Mutating a nanobody against hydrogenase maturation factor HybG

The target is hydrogenase maturation factor HybG: MCIAWPMRLLEILPDHYGVAELDGVRRRVGLRLLSEVKVGDYVLVHAGYAIEKIDSAEAVTQLEILAELKAGVVKRA

The starting nanobody is: QVQLQESGGGLVQPGGSLRLSCAASGDTSGILAMGWYRQAPGHQRELVAVKLRRRPPRYTESVKGRFTISRDNARKMVYLQMNSLKPEDTAVYYCNAAVLIETGGIVILRFYWGQGTQVTVSS

A model of the two together, with the target as the first chain:
């Protein structure tokens, strides 16, 4: 199961790349699939690419839900 | 593919109470959380309350102690009990559901929204 994760965009780099962060871990991500992103936006990341821009209020709640799922508080079976 | 329908909004005086309800229908099997957001004229939509399956609810600071979210998982319902209402609570209230979907081998947490219900608090 490959989950796309919300990550916060910290930097915009040349050639449609950026630096995004989750839980203190920074990753380079491709931004080629998105239009009009800015530092501070949240993006869904899969396979090294941002695939969708997320409203920041939604992203916080999404991260809470995904953290609960990962910790096993929400039964997976 | 989840549809949400809010009800219970209306006009109320300061200090009054309202109970909002939201019913989820369609493909509800993947719902992980339900909640309420609100949007006042000239403001961004903001979280009011969210209930995950097992964790305590989380509330925006301005409603703590006055609003209570509850969830009926069997009926796929979420409720917002609003007490001690103030004029600044005036807004359109939107129900939301967070649903885990799989598409093209990718799992995405998707938010679904209702059409909103107006809450007006005025003298």
């Amino acid at each position: 199961m490959c989950i796309a994760w919300p990550m916060r965009l910290l930097e915009i780099l040349p050639d449609h790349y950026g630096v995004a962060e989750l839980d203190g871990v920074r990753r380079r991500v491709g931004l080629r699939l998105l239009s009009e992103v800015k530092v501070g936006d949240y993006v869904l990341v899969h396979a090294g690419y941002a695939i969708e821009k997320i409203d920041s209020a939604e992203a916080v709640t999404q991260l809470e839900i995904l953290a609960e799922l990962k910790a096993g508080v929400v039964k997976r079976a | 593919q989840v549809q949400l329908q809010e009800s219970g909004g209306g006009l109320v005086q300061p200090g009054g109470s309202l109970r909002l309800s939201c019913a989820a229908s369609g493909d509800t099997s993947g719902i992980l959380a339900m909640g309420w957001y609100r949007q006042a004229p000239g403001h961004q939509r903001e979280l009011v309350a969210v209930k995950l399956r097992r964790r305590p609810p989380r509330y925006t600071e301005s409603v703590k102690g006055r609003f209570t979210i509850s969830r009926d998982n069997a009926r796929k319902m979420v409720y917002l009990q609003m007490n001690s209402l103030k004029p600044e609570d005036t807004a359109v209230y939107y129900c939301n559901a967070a649903v885990l979907i799989e598409t093209g081998g990718i799992v995405i947490l998707r938010f679904y929204w209702g059409q909103g219900t107006q809450v007006t608090v005025s003298s």

All structures and binding changes here are computed predictions that have not been checked by experiment.

Trial 1 makes Arg110Glu and Phe111Trp in the nanobody's CDR3 (numbering runs sequentially along each chain). Predicted affinity decreases sharply. In the starting design, Arg110 forms a salt bridge with target Glu52, and Phe111 lies against Glu58, Thr61 and Gln62 on a target helix. The variant cannot be placed reliably. Like charges probably repel at Glu52, and the larger ring may crowd the helix, but the two effects cannot be separated. The starting sequence remains the working design.

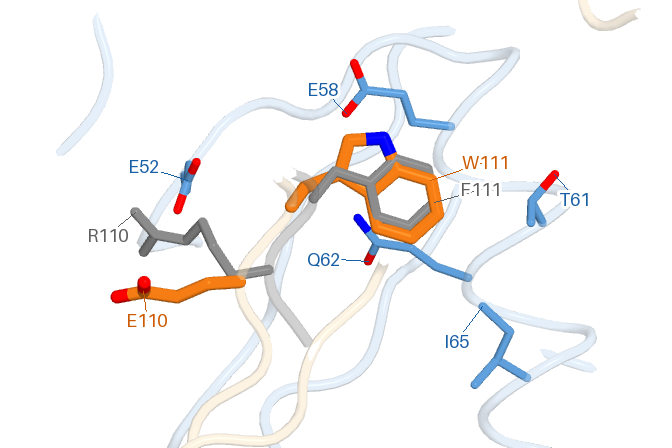
Arg110Glu and Phe111Trp are laid onto the earlier pose near target Glu52, Glu58, Thr61 and Gln62, with old side chains gray, new ones orange and target residues blue. The close-ups each come from a single predicted structure, whose polar contacts are dashed; only those that persist from model to model count as bonds in the text.

Trial 2 makes Ile108Trp in CDR3, and predicted affinity decreases. The isoleucine only grazes target Ala4, Leu44 and Ile51, and with tryptophan the binding mode becomes uncertain. Light contact need not mean spare room, and an indole may be too large here. Ile108 stays.

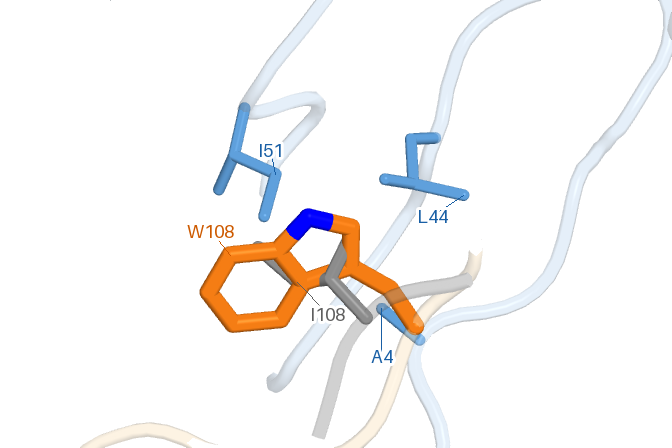
Ile108Trp is shown beside target Ala4, Leu44 and Ile51.

Trial 3 combines Leu52Val and Arg54Gly in CDR2 with Val107Leu in CDR3. The result is a decrease in predicted affinity. Val52 still touches target Glu64 and Ile65 but no longer reaches Glu68. Arg54 brushes target Glu68 and the stretch from Gly72 to Lys75, whereas Gly54 brushes only Glu68. Leu107 keeps the valine's packing against target Met1 and Ile3 and its backbone hydrogen bonds with Cys2 and Ala4. Nearby, binder Arg55 trades its backbone hydrogen bond to target Glu68 for a salt bridge, and binder Arg58 loses its hydrogen bond to target Thr61. A looser CDR2 may be the cause, though no single mutation can be blamed. The set is dropped.

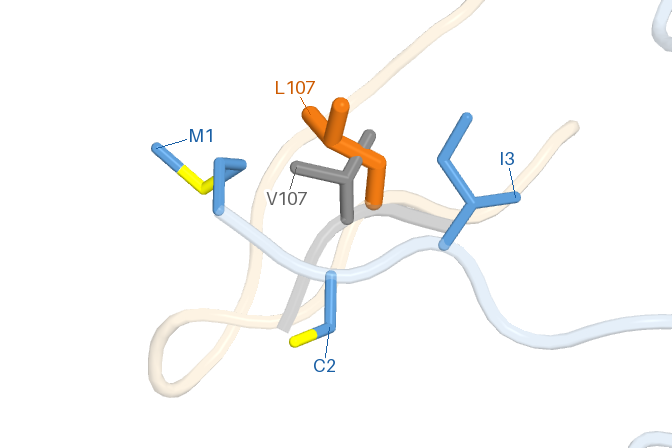
Val107Leu is shown with target Met1, Cys2 and Ile3.

Trial 4 brings together Ala33Asn in CDR1, Arg53Pro in CDR2 and Val107Gln in CDR3. Predicted affinity is essentially unchanged. Asn33 touches target Ile65 as the alanine does. Pro53 gives up the arginine's contact with target Val74 and only skims Glu68, while binder Leu52 loses target Ile65 and Glu68. Gln107 preserves both the packing and the backbone pairing with the target's N-terminus, which suggests that this pairing tolerates different side chains. The working design stays as it is.

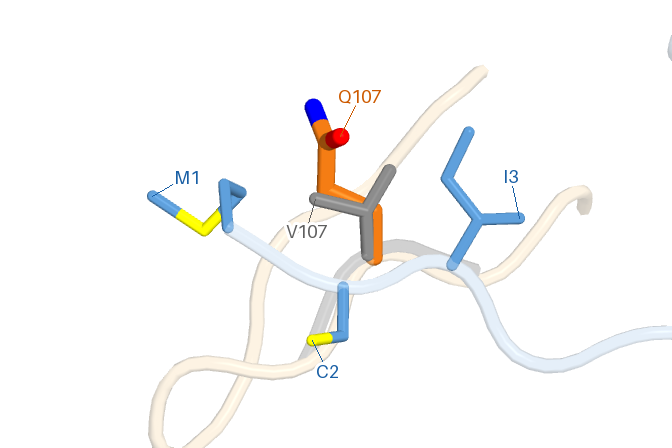
Val107Gln is shown with target Met1, Cys2 and Ile3.

Trial 5 pairs Arg54Gly in CDR2 with Phe111Leu in CDR3, and predicted affinity increases. Leu111 covers the same target residues as the phenylalanine, Glu58, Thr61 and Gln62, while Gly54 has just a faint contact with target Arg76. The nanobody also settles differently. Its framework Tyr37 now rests on target Thr61, its Arg55 meets target Gly72, and its Arg58 forms a salt bridge with target Glu68. In exchange, binder Leu32, Ala33 and Leu52 come off target Ile65. A smaller hydrophobic side chain at 111 or a more flexible CDR2 could permit this shift. Both mutations enter the working design.

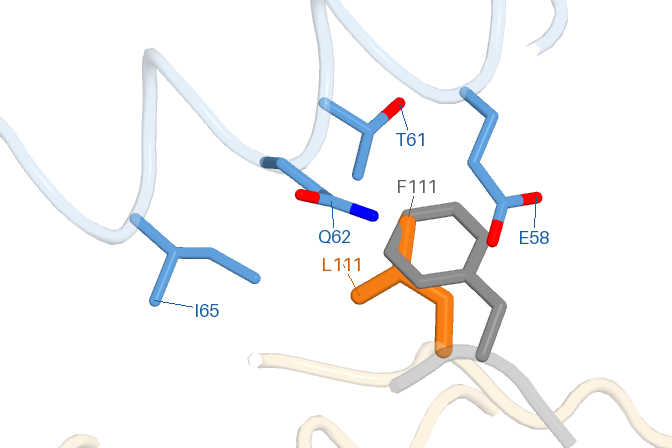
Phe111Leu is shown against target Glu58, Thr61, Gln62 and Ile65.

Trial 6 tests Ile106Gln in CDR3, giving a large decrease in predicted affinity. Ile106 sits against His46 and Ile51 on the target's strands, and no dependable pose emerges with glutamine. The likely reason is that a polar amide is costly to bury where a branched hydrocarbon fits. Ile106 is retained.

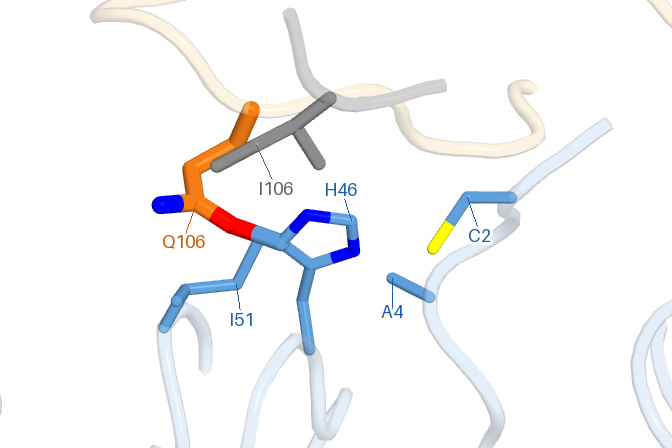
Ile106Gln is shown among target Cys2, Ala4, His46 and Ile51.

Trial 7 makes Val107Leu on its own. Predicted affinity increases. The residue still packs against target Met1 and Ile3 and pairs its backbone with Cys2 and Ala4, but its CDR3 neighbors join in: Leu100 now touches target Ile3, and Glu102 touches target Met1. The longer side chain seems to help the loop close around the target's N-terminus. Leu107 is carried forward. The same mutation belongs to the rejected set in trial 3, where both its companions and the background differ.

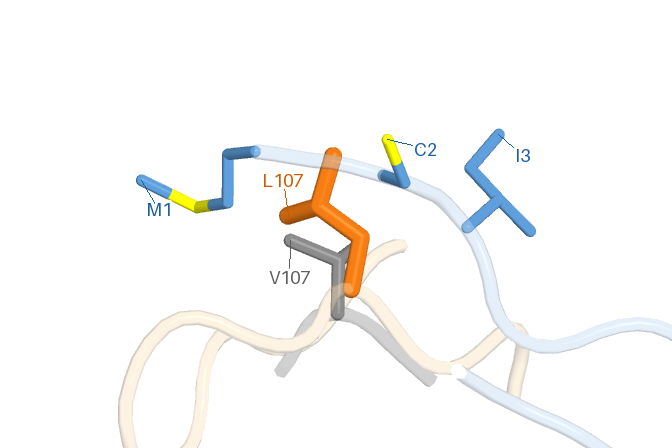
Val107Leu is shown next to target Met1, Cys2 and Ile3.

Trial 8 introduces Ala98Pro near the base of CDR3, and predicted affinity decreases. Both alanine and proline contact target Ile65, so the contacts do not explain the loss. Proline restricts the backbone and removes an amide hydrogen, either of which might disturb the loop. The working design keeps Ala98.

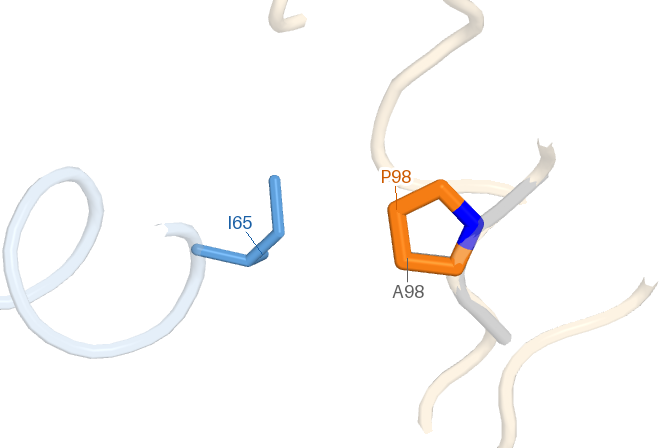
Ala98Pro is shown beside target Ile65.

Trial 9 makes Ile106Lys and Leu109Thr in CDR3. Predicted affinity decreases steeply. In the working design, Ile106 covers target His46 and Ile51, while Leu109 nestles among target Gln62, Ile65 and Leu66 and makes a backbone hydrogen bond to Gln62. The variant has no trustworthy placement. A charge at 106 plausibly fits as poorly as the earlier glutamine, and threonine offers the helix less nonpolar surface, but their shares are unknown. Neither is kept.

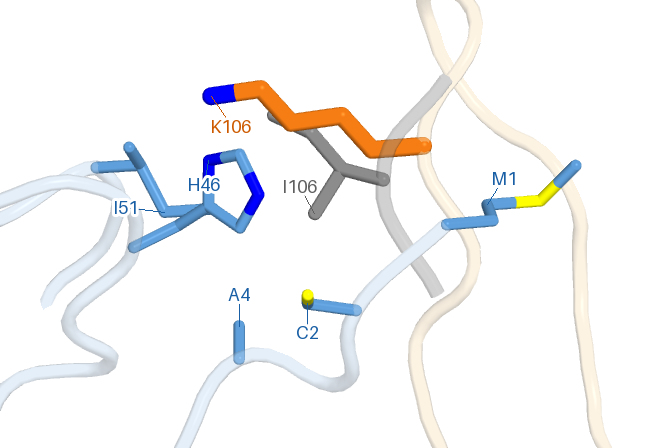
Ile106Lys is laid onto the earlier pose near target Met1, Cys2, Ala4, His46 and Ile51.

Trial 10, Leu111Arg in CDR3, decreases predicted affinity. Arginine stays against target Glu58 and Thr61 and adds a salt bridge with Glu58. However, it loses the leucine's contact with target Gln62, and framework Trp113 of the binder comes away from target Thr61. The new charge pair apparently does not repay the lost packing, so Leu111 stays.

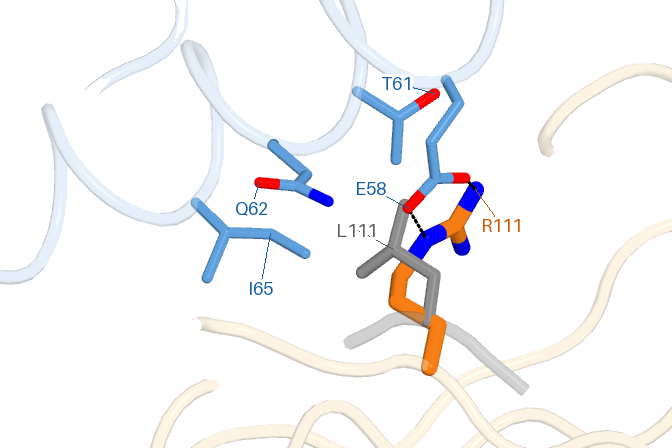
Leu111Arg is shown with target Glu58, Thr61, Gln62 and Ile65.

Trial 11 combines Gly105Asn and Leu109Ala in CDR3, and the decrease in predicted affinity is large. Gly105 hardly meets target Met1 and Cys2, whereas Asn105 forms a main-chain hydrogen bond with Cys2. Ala109 still touches target Gln62 and Leu66 but loses Ile65 and the backbone hydrogen bond to Gln62. Elsewhere, binder Ala33 gains target Ile65, and binder Tyr37 gains target Ala57 and swaps its packing on Thr61 for a hydrogen bond. Binder Arg55 leaves target Gly72, and binder Arg58 loses its salt bridge with target Glu68. The shortened side chain at 109 is a natural suspect, although it is not isolated here. Both mutations are discarded.

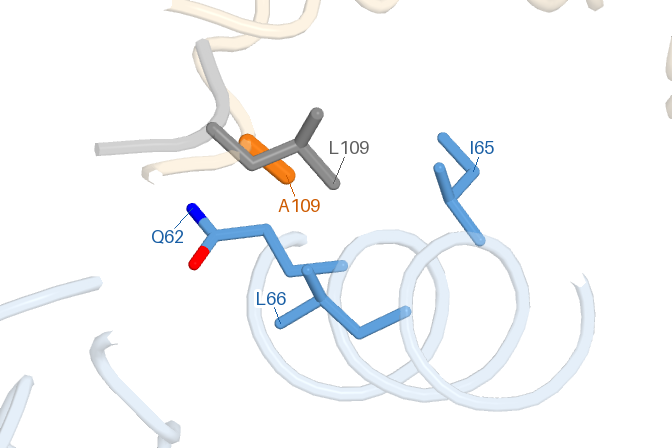
Leu109Ala is shown against target Gln62, Ile65 and Leu66.

Trial 12 pairs Leu100Lys with Leu109Thr, both in CDR3. Predicted affinity decreases greatly. The two leucines contact separate parts of the target, Leu100 at Ile3 and Leu109 at Gln62, Ile65 and Leu66. The variant's pose is too uncertain to read, but making both hydrophobic contacts polar could loosen the loop in two places. The working design is unchanged.

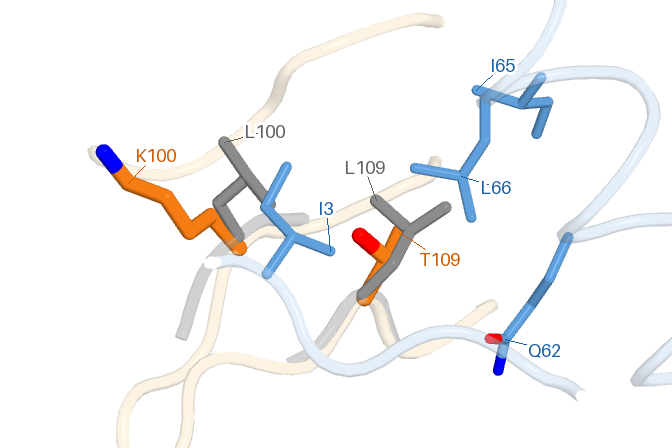
Leu100Lys and Leu109Thr are laid onto the earlier pose near target Ile3, Gln62, Ile65 and Leu66.

Trial 13 makes Leu52Tyr and Arg55Ser in CDR2 along with Leu109Tyr in CDR3. A sharp decrease in predicted affinity follows. In the working design, Leu52 lies on target Glu68 and Leu69, and Arg55 forms a salt bridge with Glu68 and touches Gly72. No convincing complex is found for the variant. Serine cannot supply that salt bridge, and tyrosine may be too bulky at 52 or in the spot Leu109 fills on the target helix. None of the three is adopted.

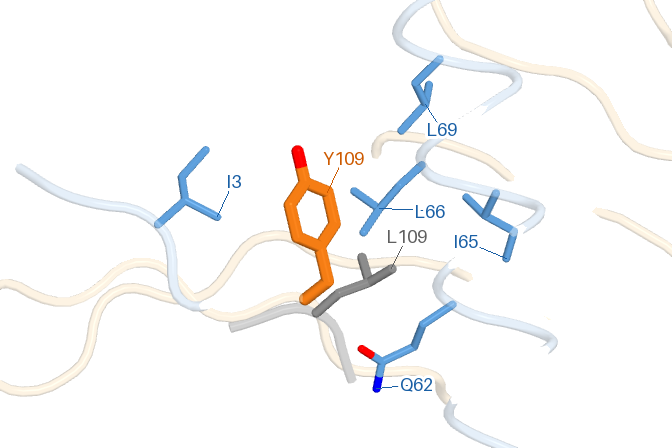
Leu109Tyr is shown among target Ile3, Gln62, Ile65, Leu66 and Leu69.

Trial 14 tests Leu109Pro alone, and predicted affinity decreases steeply. Leucine contributes both side-chain packing and a backbone hydrogen bond at target Gln62, while the proline variant has no reliable pose. Proline probably spoils both, since it is short and constrains the main chain. Every replacement tried at 109 accompanies a large loss, though only this one isolates the position. Leu109 remains.

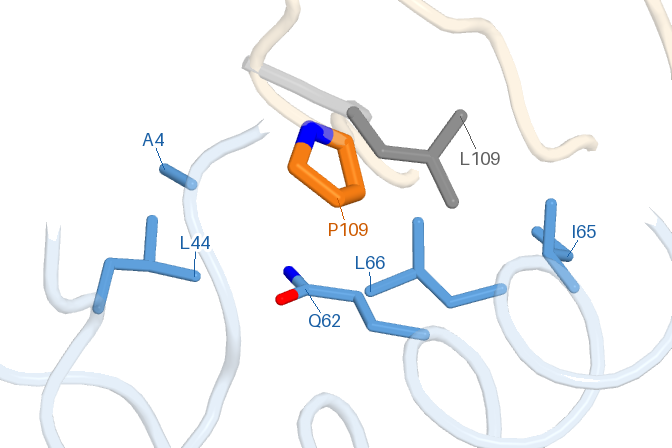
Leu109Pro is shown with target Ala4, Leu44, Gln62, Ile65 and Leu66.

Trial 15 introduces Leu111Asn in CDR3. Predicted affinity decreases by a wide margin. Asparagine touches target Glu58 and Thr61 and hydrogen bonds to Glu58, but like arginine it loses Gln62. Since it is close to leucine in size, the result suggests that nonpolar character matters here, even though the target partners are polar residues. Leu111 is kept.

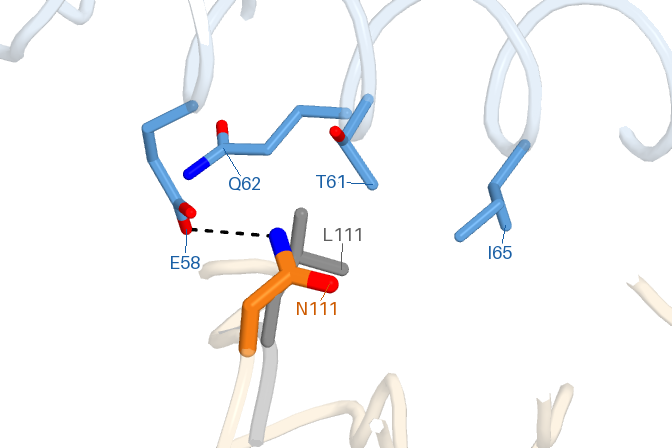
Leu111Asn is shown beside target Glu58, Thr61, Gln62 and Ile65.

Trial 16, Leu32Val in CDR1, increases predicted affinity. Both side chains rest on target Leu69, and the contacts reveal no reason for the gain. The compact valine may simply fit with less strain. It joins the working design.

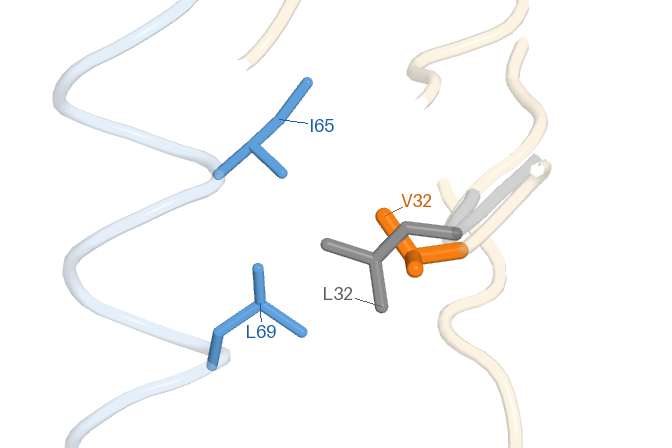
Leu32Val is shown near target Ile65 and Leu69.

Trial 17 combines Ile31Val in CDR1, Leu52Val in CDR2 and Val99Ala in CDR3, and predicted affinity increases. Positions 31 and 99 have no persistent target contact before or after, and Val52 keeps the leucine's contacts with target Glu68 and Leu69. The gains appear nearby, where binder Ala33 meets target Ile65 and binder Arg55 packs against target Glu68. Trimming these side chains may let the loops sit closer to the helix, but the credit belongs to the set. All three are carried forward.

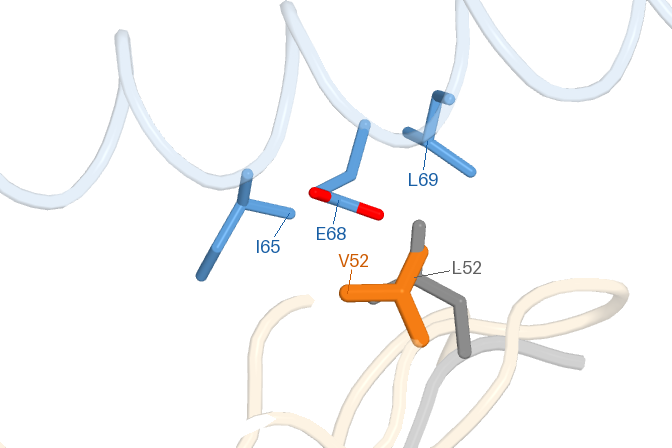
Leu52Val is shown with target Ile65, Glu68 and Leu69.

The best design overall is the one from trial 17: QVQLQESGGGLVQPGGSLRLSCAASGDTSGVVAMGWYRQAPGHQRELVAVKVRGRPPRYTESVKGRFTISRDNARKMVYLQMNSLKPEDTAVYYCNAAALIETGGILILRLYWGQGTQVTVSS

It carries Ile31Val, Leu32Val, Leu52Val, Arg54Gly, Val99Ala, Val107Leu and Phe111Leu. Its predicted affinity is far above that of the start, and its interface is modeled with confidence. It includes all three mutations rejected together in trial 3, so a mutation can be worth retesting once its surroundings change.

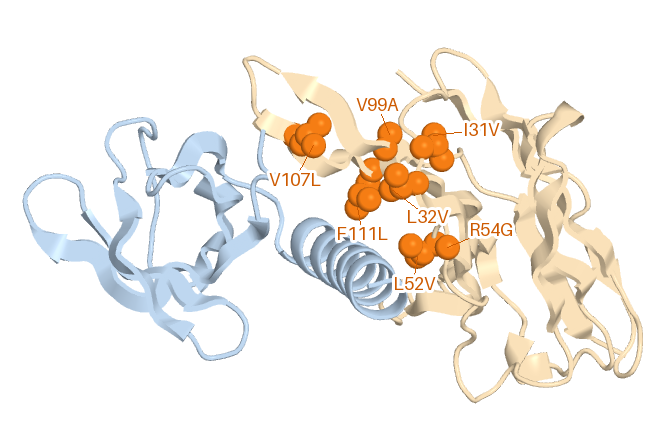
The whole final complex is shown with the target pale blue, the binder pale orange and the side chains that differ from the start as orange spheres.

Against HybG, the predictions favor a CDR3 with aliphatic side chains at its main contacts: Ile106 on target His46 and Ile51, Leu109 on target Gln62, Ile65 and Leu66, and Leu111 on target Glu58, Thr61 and Gln62. Binder position 107 pairs its backbone with target Cys2 and Ala4 and accepts several side chains, with leucine preferred over valine in the one direct comparison. Small nonpolar residues at binder positions 32, 33 and 52 suit the target helix around Ile65 and Leu69. Around this core, the modeled interface matches binder arginines to target acids: Arg110 to Glu52, framework Arg45 to Glu58, and Arg55 and Arg58 to Glu68, although none of these is tested alone.

The predictions disfavor polar or charged residues at binder positions 106 and 111, even when the one at 111 adds a hydrogen bond or salt bridge. They also argue against tryptophan at 108, proline at 98 or 109 and, on the weaker evidence of combined mutations, the other replacements tried for Leu109 or a reversed charge at 110.